The target was a bacterial protein containing a ParE-like toxin domain. Its binding site combined a hydrophobic patch on the strands with charged and polar side chains from the neighboring strands, loops and helices.

Target sequence: MKHLTLPRFWQCYHQLPKEIQALADKNYELLKVDPYHPSLHFKKVGRRKQLQSVRVGDSYRALGVEKSEGIVWFWIGTHGDYDAILAQK

The starting design was this 93-residue minibinder: SLDETVYDIDVFVVDSNNKQAIRDADLIFKKDGSPSLIITDEDGNEIKATPNKKIKSDSEHVFYFEDEKGNVLEVPILDNDEAEQALQRYFKQ

Predicted structure:
């Protein structure tokens, strides 16, 4: 499974605390070798089957969408902003 | 119009206040092949946008539109591969 990132993801990533950036890097490596590791909580979310999430520590989340070539990660941010994104329509 | 193709899509948007949301949108391809995008905001208002070809995307999954006020919208399509492929074809021209 390929993992791709969009420009918006990196804009969000660079706004994170540096320790969270390092944890996101670690979780990306883990996602590639053991995607069902319990610490990731890699799962489908929201009302669309294509939307995917992972945890980045206790307080951060990343969002991606499943495409034919892999998962395209478009956002990373706080758990609160994640909840707001998923609750709104 | 019978000659327009309309896709009902979800898009991820960031507004001028940095508010981030997944919105319902209509992507409409007109007879001449040009797309327009209509996004419903949180207040129920329609935001109408047309392609911005001045910005070259580094990703086949992100498209740039411009609203009527000149604001640039960075648009990933989250849920419709056919709509995405149609935009890919348009922006490659």
């Amino acid at each position: 499974m390929k993992h791709l990132t969009l420009p918006r993801f990196w804009q969000c990533y660079h706004q994170l605390p540096k320790e969270i950036q390092a944890l996101a890097d670690k979780n990306y490596e883990l996602l590639k070798v053991d995607p069902y590791h319990p610490s990731l909580h890699f799962k489908k979310v929201g009302r669309r089957k294509q939307l995917q999430s992972v945890r980045v520590g206790d307080s951060y989340r990343a969002l991606g969408v499943e495409k034919s070539e892999g998962i395209v990660w478009f956002w990373i941010g706080t758990h609160g902003d994640y909840d707001a994104i998923l609750a709104q329509k | 119009s019978l000659d327009e193709t309309v896709y009902d899509i979800d898009v991820f948007v960031v507004d001028s206040n940095n508010k981030q949301a997944i919105r319902d949108a209509d992507l409409i391809f007109k007879k001449d092949g040009s797309p327009s995008l209509i996004i419903t905001d949180e207040d129920g208002n329609e935001i109408k946008a047309t392609p911005n070809k001045k910005i070259k995307s580094d990703s086949e999954h992100v498209f740039y539109f411009e609203d009527e006020k000149g604001n640039v919208l960075e648009v990933p399509i989250l849920d419709n591969d056919e709509a995405e492929q149609a935009l890919q074809r348009y922006f490659k021209q």

All structures and binding changes here came from computational prediction, and none was measured at the bench.

In the starting complex, binder F12, V62, P76 and L78 covered the patch formed by target L6, V65, F74 and W75, and the backbone of binder I77 hydrogen-bonded to target K67. Acidic binder residues met the target's basic ones: D10, D24 and D79 paired with target R48, E74 with target R8, and E84 with target K67. Each candidate was made from the best design so far, the baseline, and compared with it. Mutations always refer to the binder.

P76L was predicted to strengthen binding greatly. The proline, in strand 6, had rested on target L6, and leucine kept that contact while also reaching target F74. Fuller coverage of the hydrophobic patch probably helped, and leucine also tends to suit a strand better than proline does. P76L was carried forward in the new baseline.

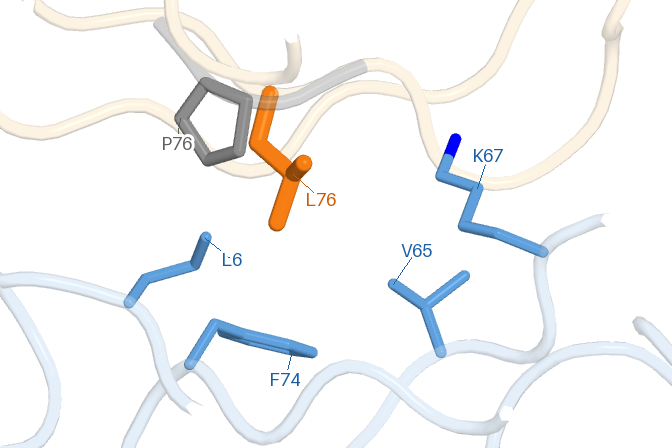
P76L beside target L6, V65, K67 and F74, with the old side chain in gray, the new one in orange and target residues in blue. The close-ups each come from a single predicted structure, whose polar contacts are dashed; some don't hold up in repeat predictions, and the text doesn't count them.

D10E/E82D left predicted binding essentially unchanged. In strand 1, D10 had lain against target R48 and formed a salt bridge with it. The longer glutamate instead paired with target R47 and hydrogen-bonded to target Q50, which looked like an even trade. Binder position 82, in helix 1, had no lasting contact with the target in either form. Neither mutation was kept.

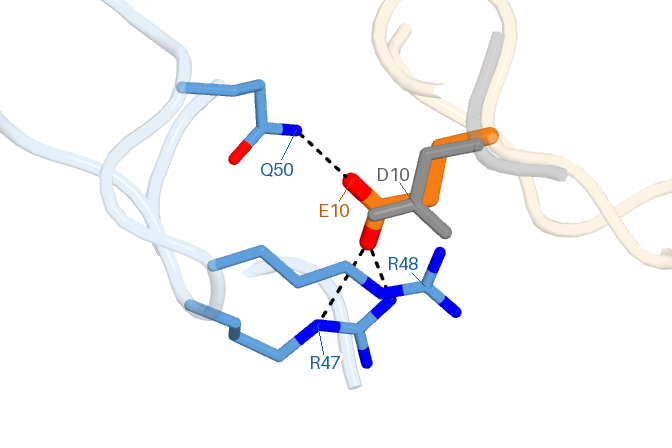
D10E with target R47, R48 and Q50.

With D10H/F12I, predicted binding became much weaker. Histidine still touched and hydrogen-bonded to target R48, but the salt bridge was gone. Farther along strand 1, F12 had contacted target F74 and W75, whereas the smaller isoleucine reached only F74. Either the lost charge or the lost aromatic surface could have been responsible.

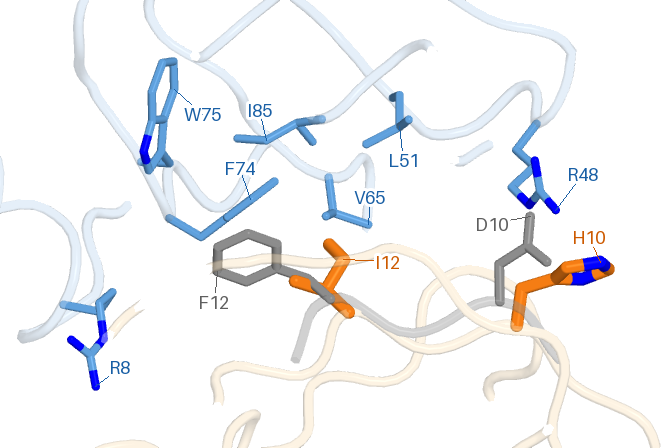
D10H and F12I among target residues including R48, F74 and W75.

L76I was predicted to weaken binding. Isoleucine touched target L6 and F74 just as leucine had, so the contacts alone did not explain the result. One possibility was shape, since isoleucine branches closer to the backbone and may have fitted the same patch less snugly.

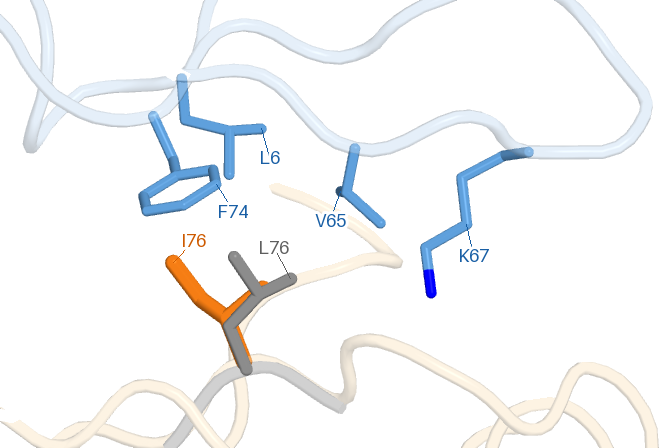
L76I next to target L6, V65, K67 and F74.

The candidate D10E/E42K was predicted to strengthen binding. E10 still lay against target R48, exchanging the aspartate's salt bridge for hydrogen bonds to target Q50 and Q88. In a binder loop, E42 had only grazed target Q88, while K42 settled against target K89. Binder R23 also gained a hydrogen bond to the backbone of target Q88, so closer engagement of the target's C-terminal end was a plausible explanation. D10E had brought no gain alongside E82D, but neither mutation here was tested alone, and the credit went to the pair. Both joined P76L in the baseline.

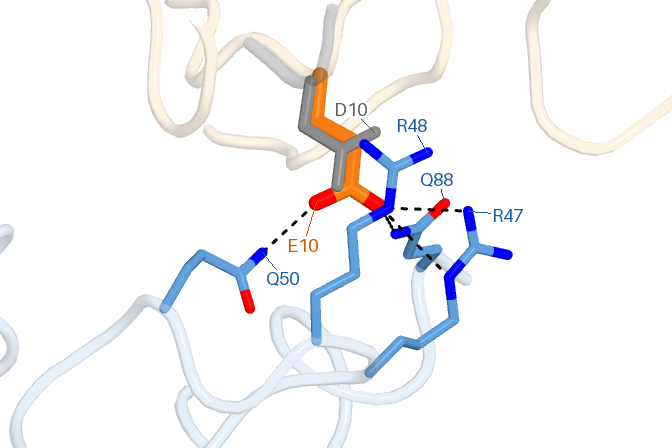
D10E with target R47, R48, Q50 and Q88.

H61G sharply weakened predicted binding. This loop histidine had leaned on target K67 and hydrogen-bonded to target E69, and glycine kept no stable contact. The neighboring binder V62 also came away from target L6. New contacts with target I85 elsewhere apparently could not make up for the missing side chain and a possibly looser loop.

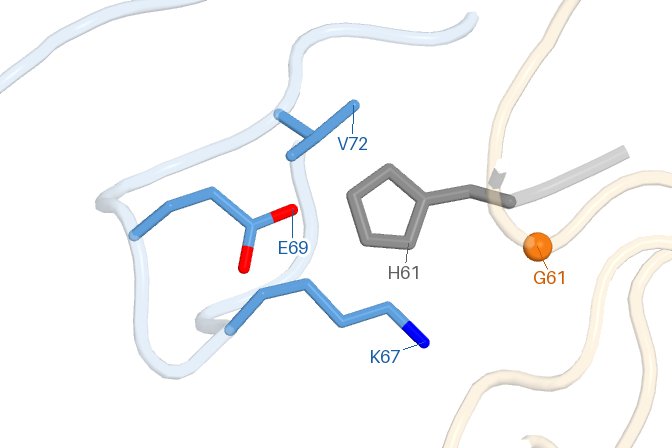
H61G near target K67, E69 and V72.

For E10W/D79Y, the prediction was much weaker binding. Tryptophan spread over target G46, R47, Q50 and L51 but gave up the glutamate's hydrogen bonds. At binder loop position 79, tyrosine lay against target R48 where aspartate had formed a salt bridge. Aromatic bulk seemed a poor substitute for acidic groups beside this basic target loop, though the cost could not be divided between the mutations.

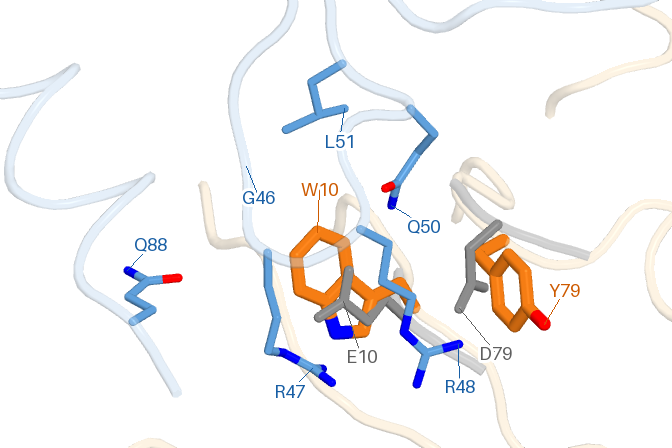
E10W and D79Y with target G46, R47, R48, Q50, L51 and Q88.

V72I/N80P was predicted to weaken binding severely. Neither binder position, 72 in strand 6 or 80 in a loop, touched the target consistently before or after, so direct contacts offered no explanation. Proline restricts the backbone and may have disturbed the loop carrying binder L78 and D79. Elsewhere, binder E10 lost its hydrogen bonds to target Q50 and Q88.

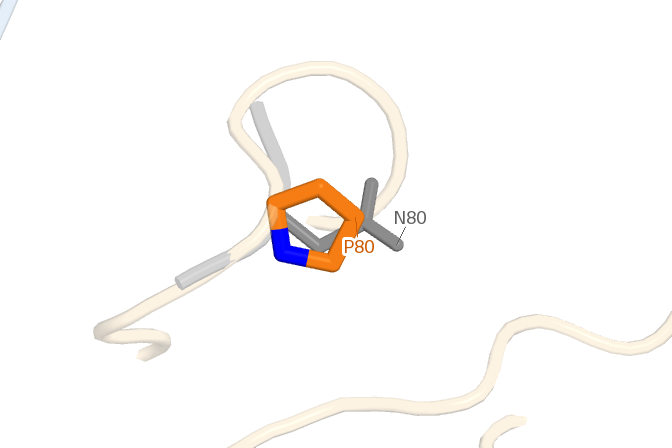
N80P, with no target residue near enough to be drawn.

Predicted binding weakened with I77W. This strand 6 residue bonded to target K67 through its backbone, and tryptophan preserved the bond without adding a contact of its own. Meanwhile, binder F12 separated from target W75 and binder V62 from target L6, suggesting that the extra bulk altered how the binder sat.

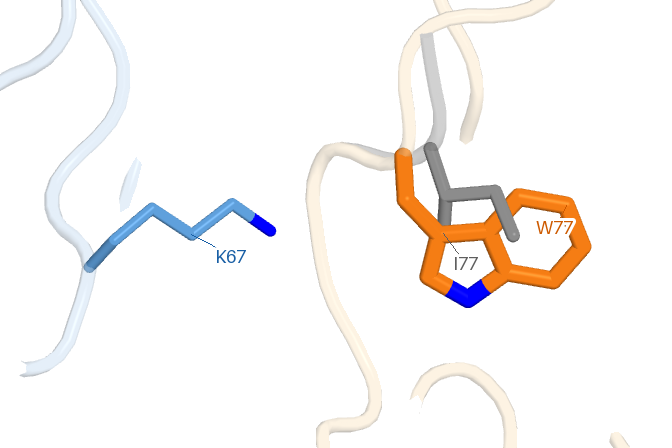
I77W beside target K67.

E10T/V14I brought a large drop in predicted binding strength. Threonine hydrogen-bonded to target R48 but not to target Q50 or Q88, probably for lack of the glutamate's reach. Also in strand 1, isoleucine at 14 rested on target R8 as valine had. The contacts changed more at position 10, but that did not rule out a cost from V14I.

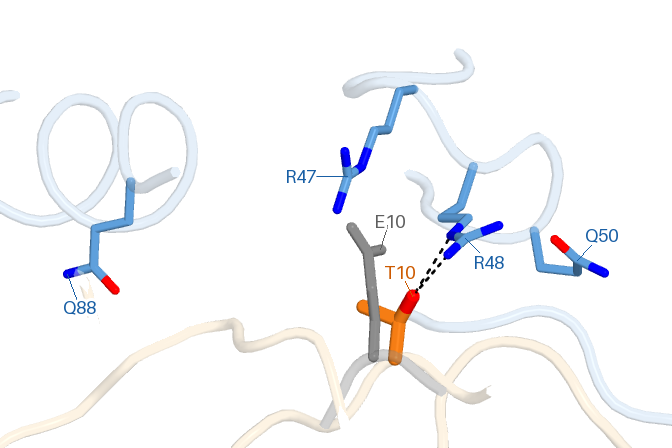
E10T with target R47, R48, Q50 and Q88.

Binding was predicted to be far weaker with E60S/E84K. Serine removed a binder loop charge that had sat close to the similarly negative target E69. In helix 1, the charge reversal at 84 replaced a salt bridge to target K67 with one to target E69. That looked reasonable on paper, so the pairing with K67 may have mattered for positioning the binder, although E60S could also have contributed.

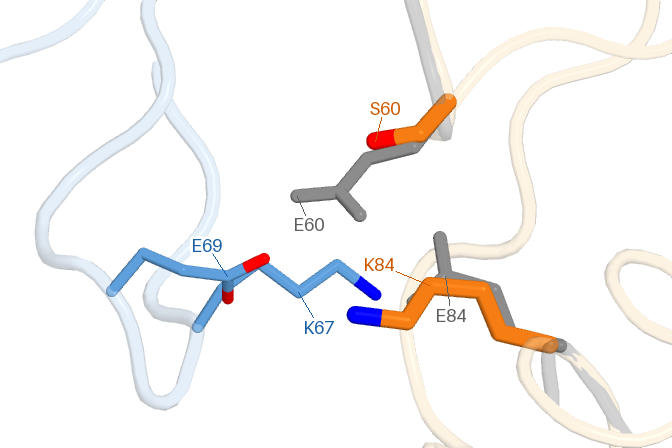
E60S and E84K near target K67 and E69.

L78W was predicted to weaken binding greatly. From its loop, leucine had nestled against target L51, V65 and F74. Tryptophan retained L51 and V65 but touched the polar target Q50 in place of F74. The large ring apparently fitted toward the rim of the hydrophobic patch and covered the patch itself less well.

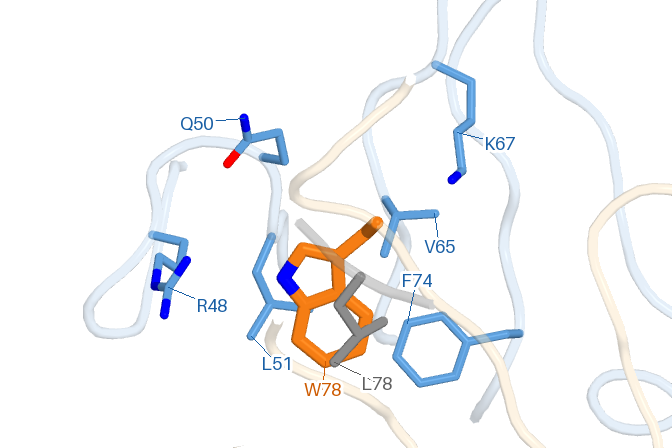
L78W among target residues including Q50, L51, V65 and F74.

The N18W candidate had weaker predicted binding. Asparagine, in strand 2, had only brushed target R8, while tryptophan lay against target Q11 and Q15. Covering polar glutamines with an aromatic ring probably offered little benefit, and binder E10 also lost its hydrogen bond to target Q50.

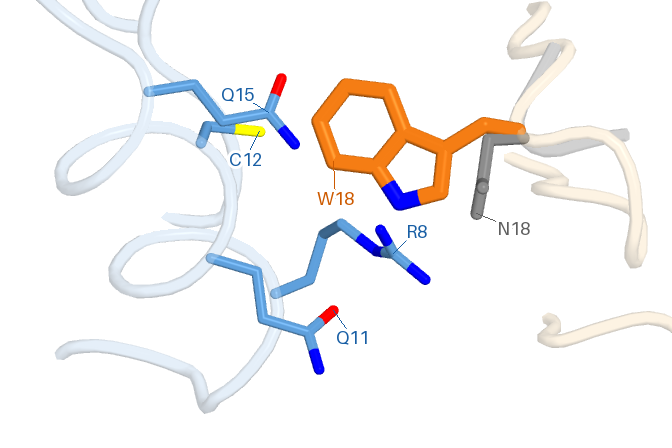
N18W with target R8, Q11, C12 and Q15.

L76T weakened predicted binding by a wide margin. Where leucine had covered target L6 and F74, the small, polar threonine hardly reached L6. Together with the proline and isoleucine results, this suggested that the position needed both hydrophobic reach and leucine's particular shape.

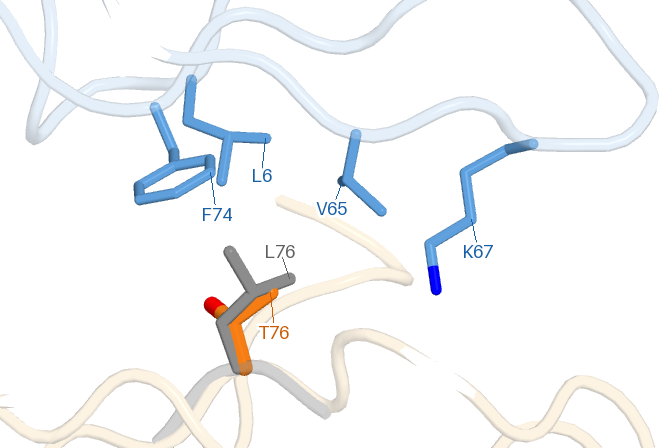
L76T next to target L6, V65, K67 and F74.

E10A was predicted to weaken binding. Alanine made only glancing contact with target R48 and could not supply the side-chain hydrogen bonds to target Q50 and Q88. Binder I22 and R23 also lost their hold on target Q88. As a single mutation, this gave the cleanest evidence that the glutamate contributed, perhaps by helping to hold the target's tail against the binder.

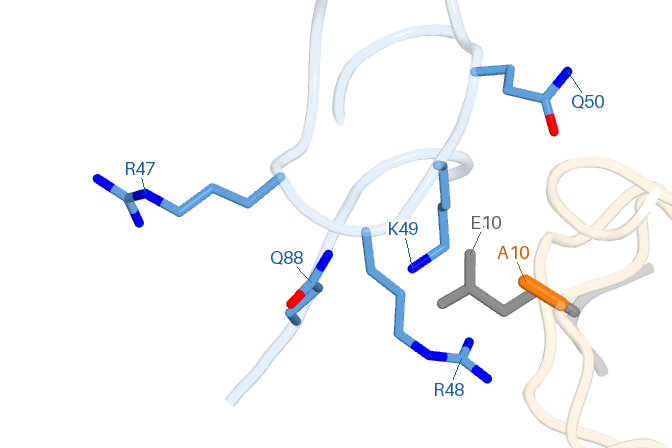
E10A with target R47, R48, K49, Q50 and Q88.

Much weaker binding was predicted for Q20R/D79E. In strand 2, Q20 had hydrogen-bonded to target W75, whereas arginine lost that bond and brought a positive charge close to target R8. Glutamate at 79 preserved the salt bridge to target R48 and also lay against it. Q20R was therefore the likelier cause, though it was not tested separately.

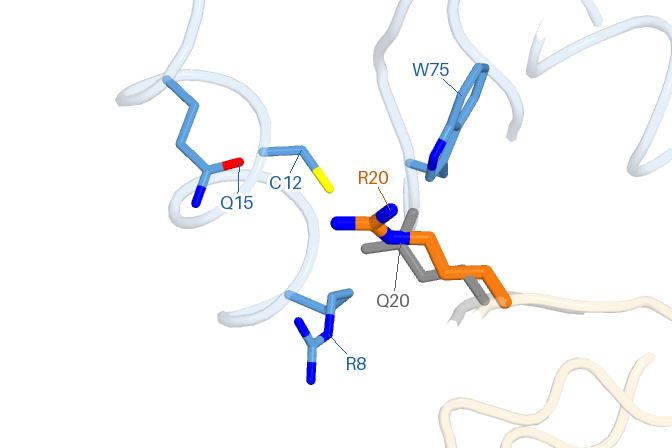
Q20R near target R8, C12, Q15 and W75.

K42D/H61D was predicted to weaken binding substantially. Aspartate at 42 lost the lysine's contact with target K89 and only skimmed target Q88. At 61, the histidine's contacts with target K67 and E69 gave way to a negative charge beside E69. Repulsion there and a looser grip on the target's tail could both have played a part in the large drop.

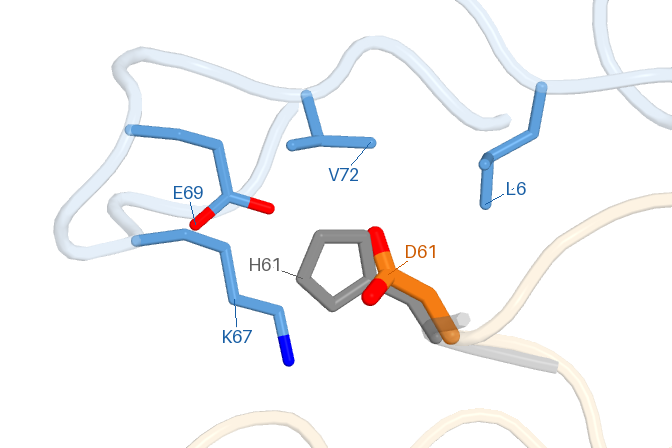
H61D with target L6, K67, E69 and V72.

With E74N, predicted binding weakened. The strand 6 glutamate had formed a salt bridge with target R8, and the shorter, neutral asparagine found no steady partner on the target. Losing that charge pair was the simplest explanation, although binder F12 also slipped off target W75.

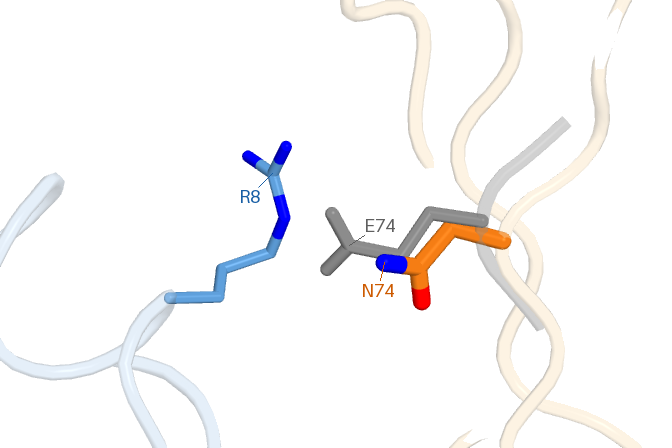
E74N beside target R8.

L78Y was predicted to weaken binding. Like tryptophan, tyrosine kept the leucine's contacts with target L51 and V65 but traded target F74 for Q50. The penalty was smaller than with tryptophan, consistent with a space that suited leucine and accommodated rings less well as they grew.

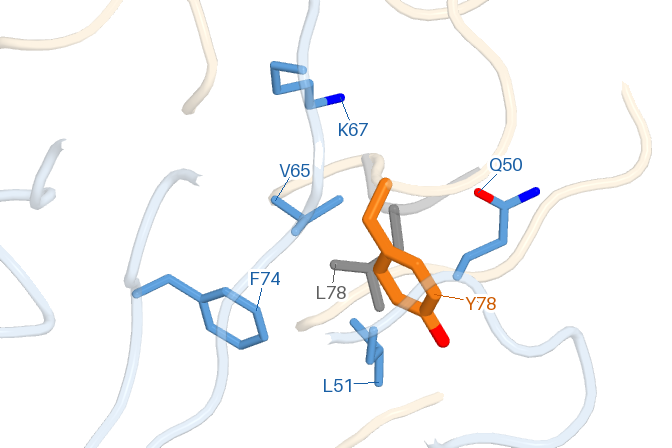
L78Y among target Q50, L51, V65, K67 and F74.

The best design overall was D10E/E42K/P76L, which was predicted to bind much more strongly than the starting design and had a confidently modelled interface.

Its sequence was: SLDETVYDIEVFVVDSNNKQAIRDADLIFKKDGSPSLIITDKDGNEIKATPNKKIKSDSEHVFYFEDEKGNVLEVLILDNDEAEQALQRYFKQ

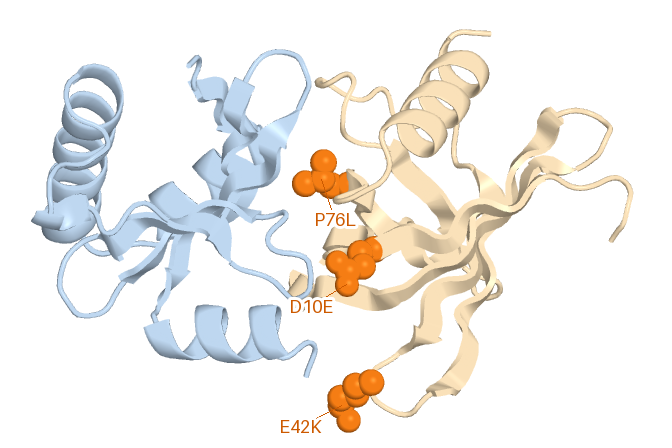
The whole final complex, with the target in pale blue, the binder in pale orange and the side chains changed by D10E/E42K/P76L as orange spheres.

Taken together, the predictions favored a binder that covered the target's hydrophobic strands with well-fitted side chains. Leucine at binder 76, against target L6 and F74, did better than proline, isoleucine or threonine. Leucine at binder 78, against target L51, V65 and F74, did better than either aromatic replacement. Binder F12 added an aromatic contact with target F74 and W75, although it was only ever changed alongside another residue.

Around that patch, the predictions favored polar groups matched to their partners. Single mutations supported a glutamate at binder 10 reaching target Q50 and Q88, a histidine at binder 61 beside target K67 and E69, and a glutamate at binder 74 facing target R8. Paired mutations gave less direct support for binder Q20 against target W75, binder K42 against target K89, and the binder acids D79 and E84 against target R48 and K67, respectively.

The changes to avoid, by these predictions, were trimming away those polar side chains, introducing like charges next to target R8 or E69, and probably putting proline at binder 80. Added bulk was also disfavored, since every candidate that introduced a tryptophan had weaker predicted binding, even when the ring reached new parts of the target.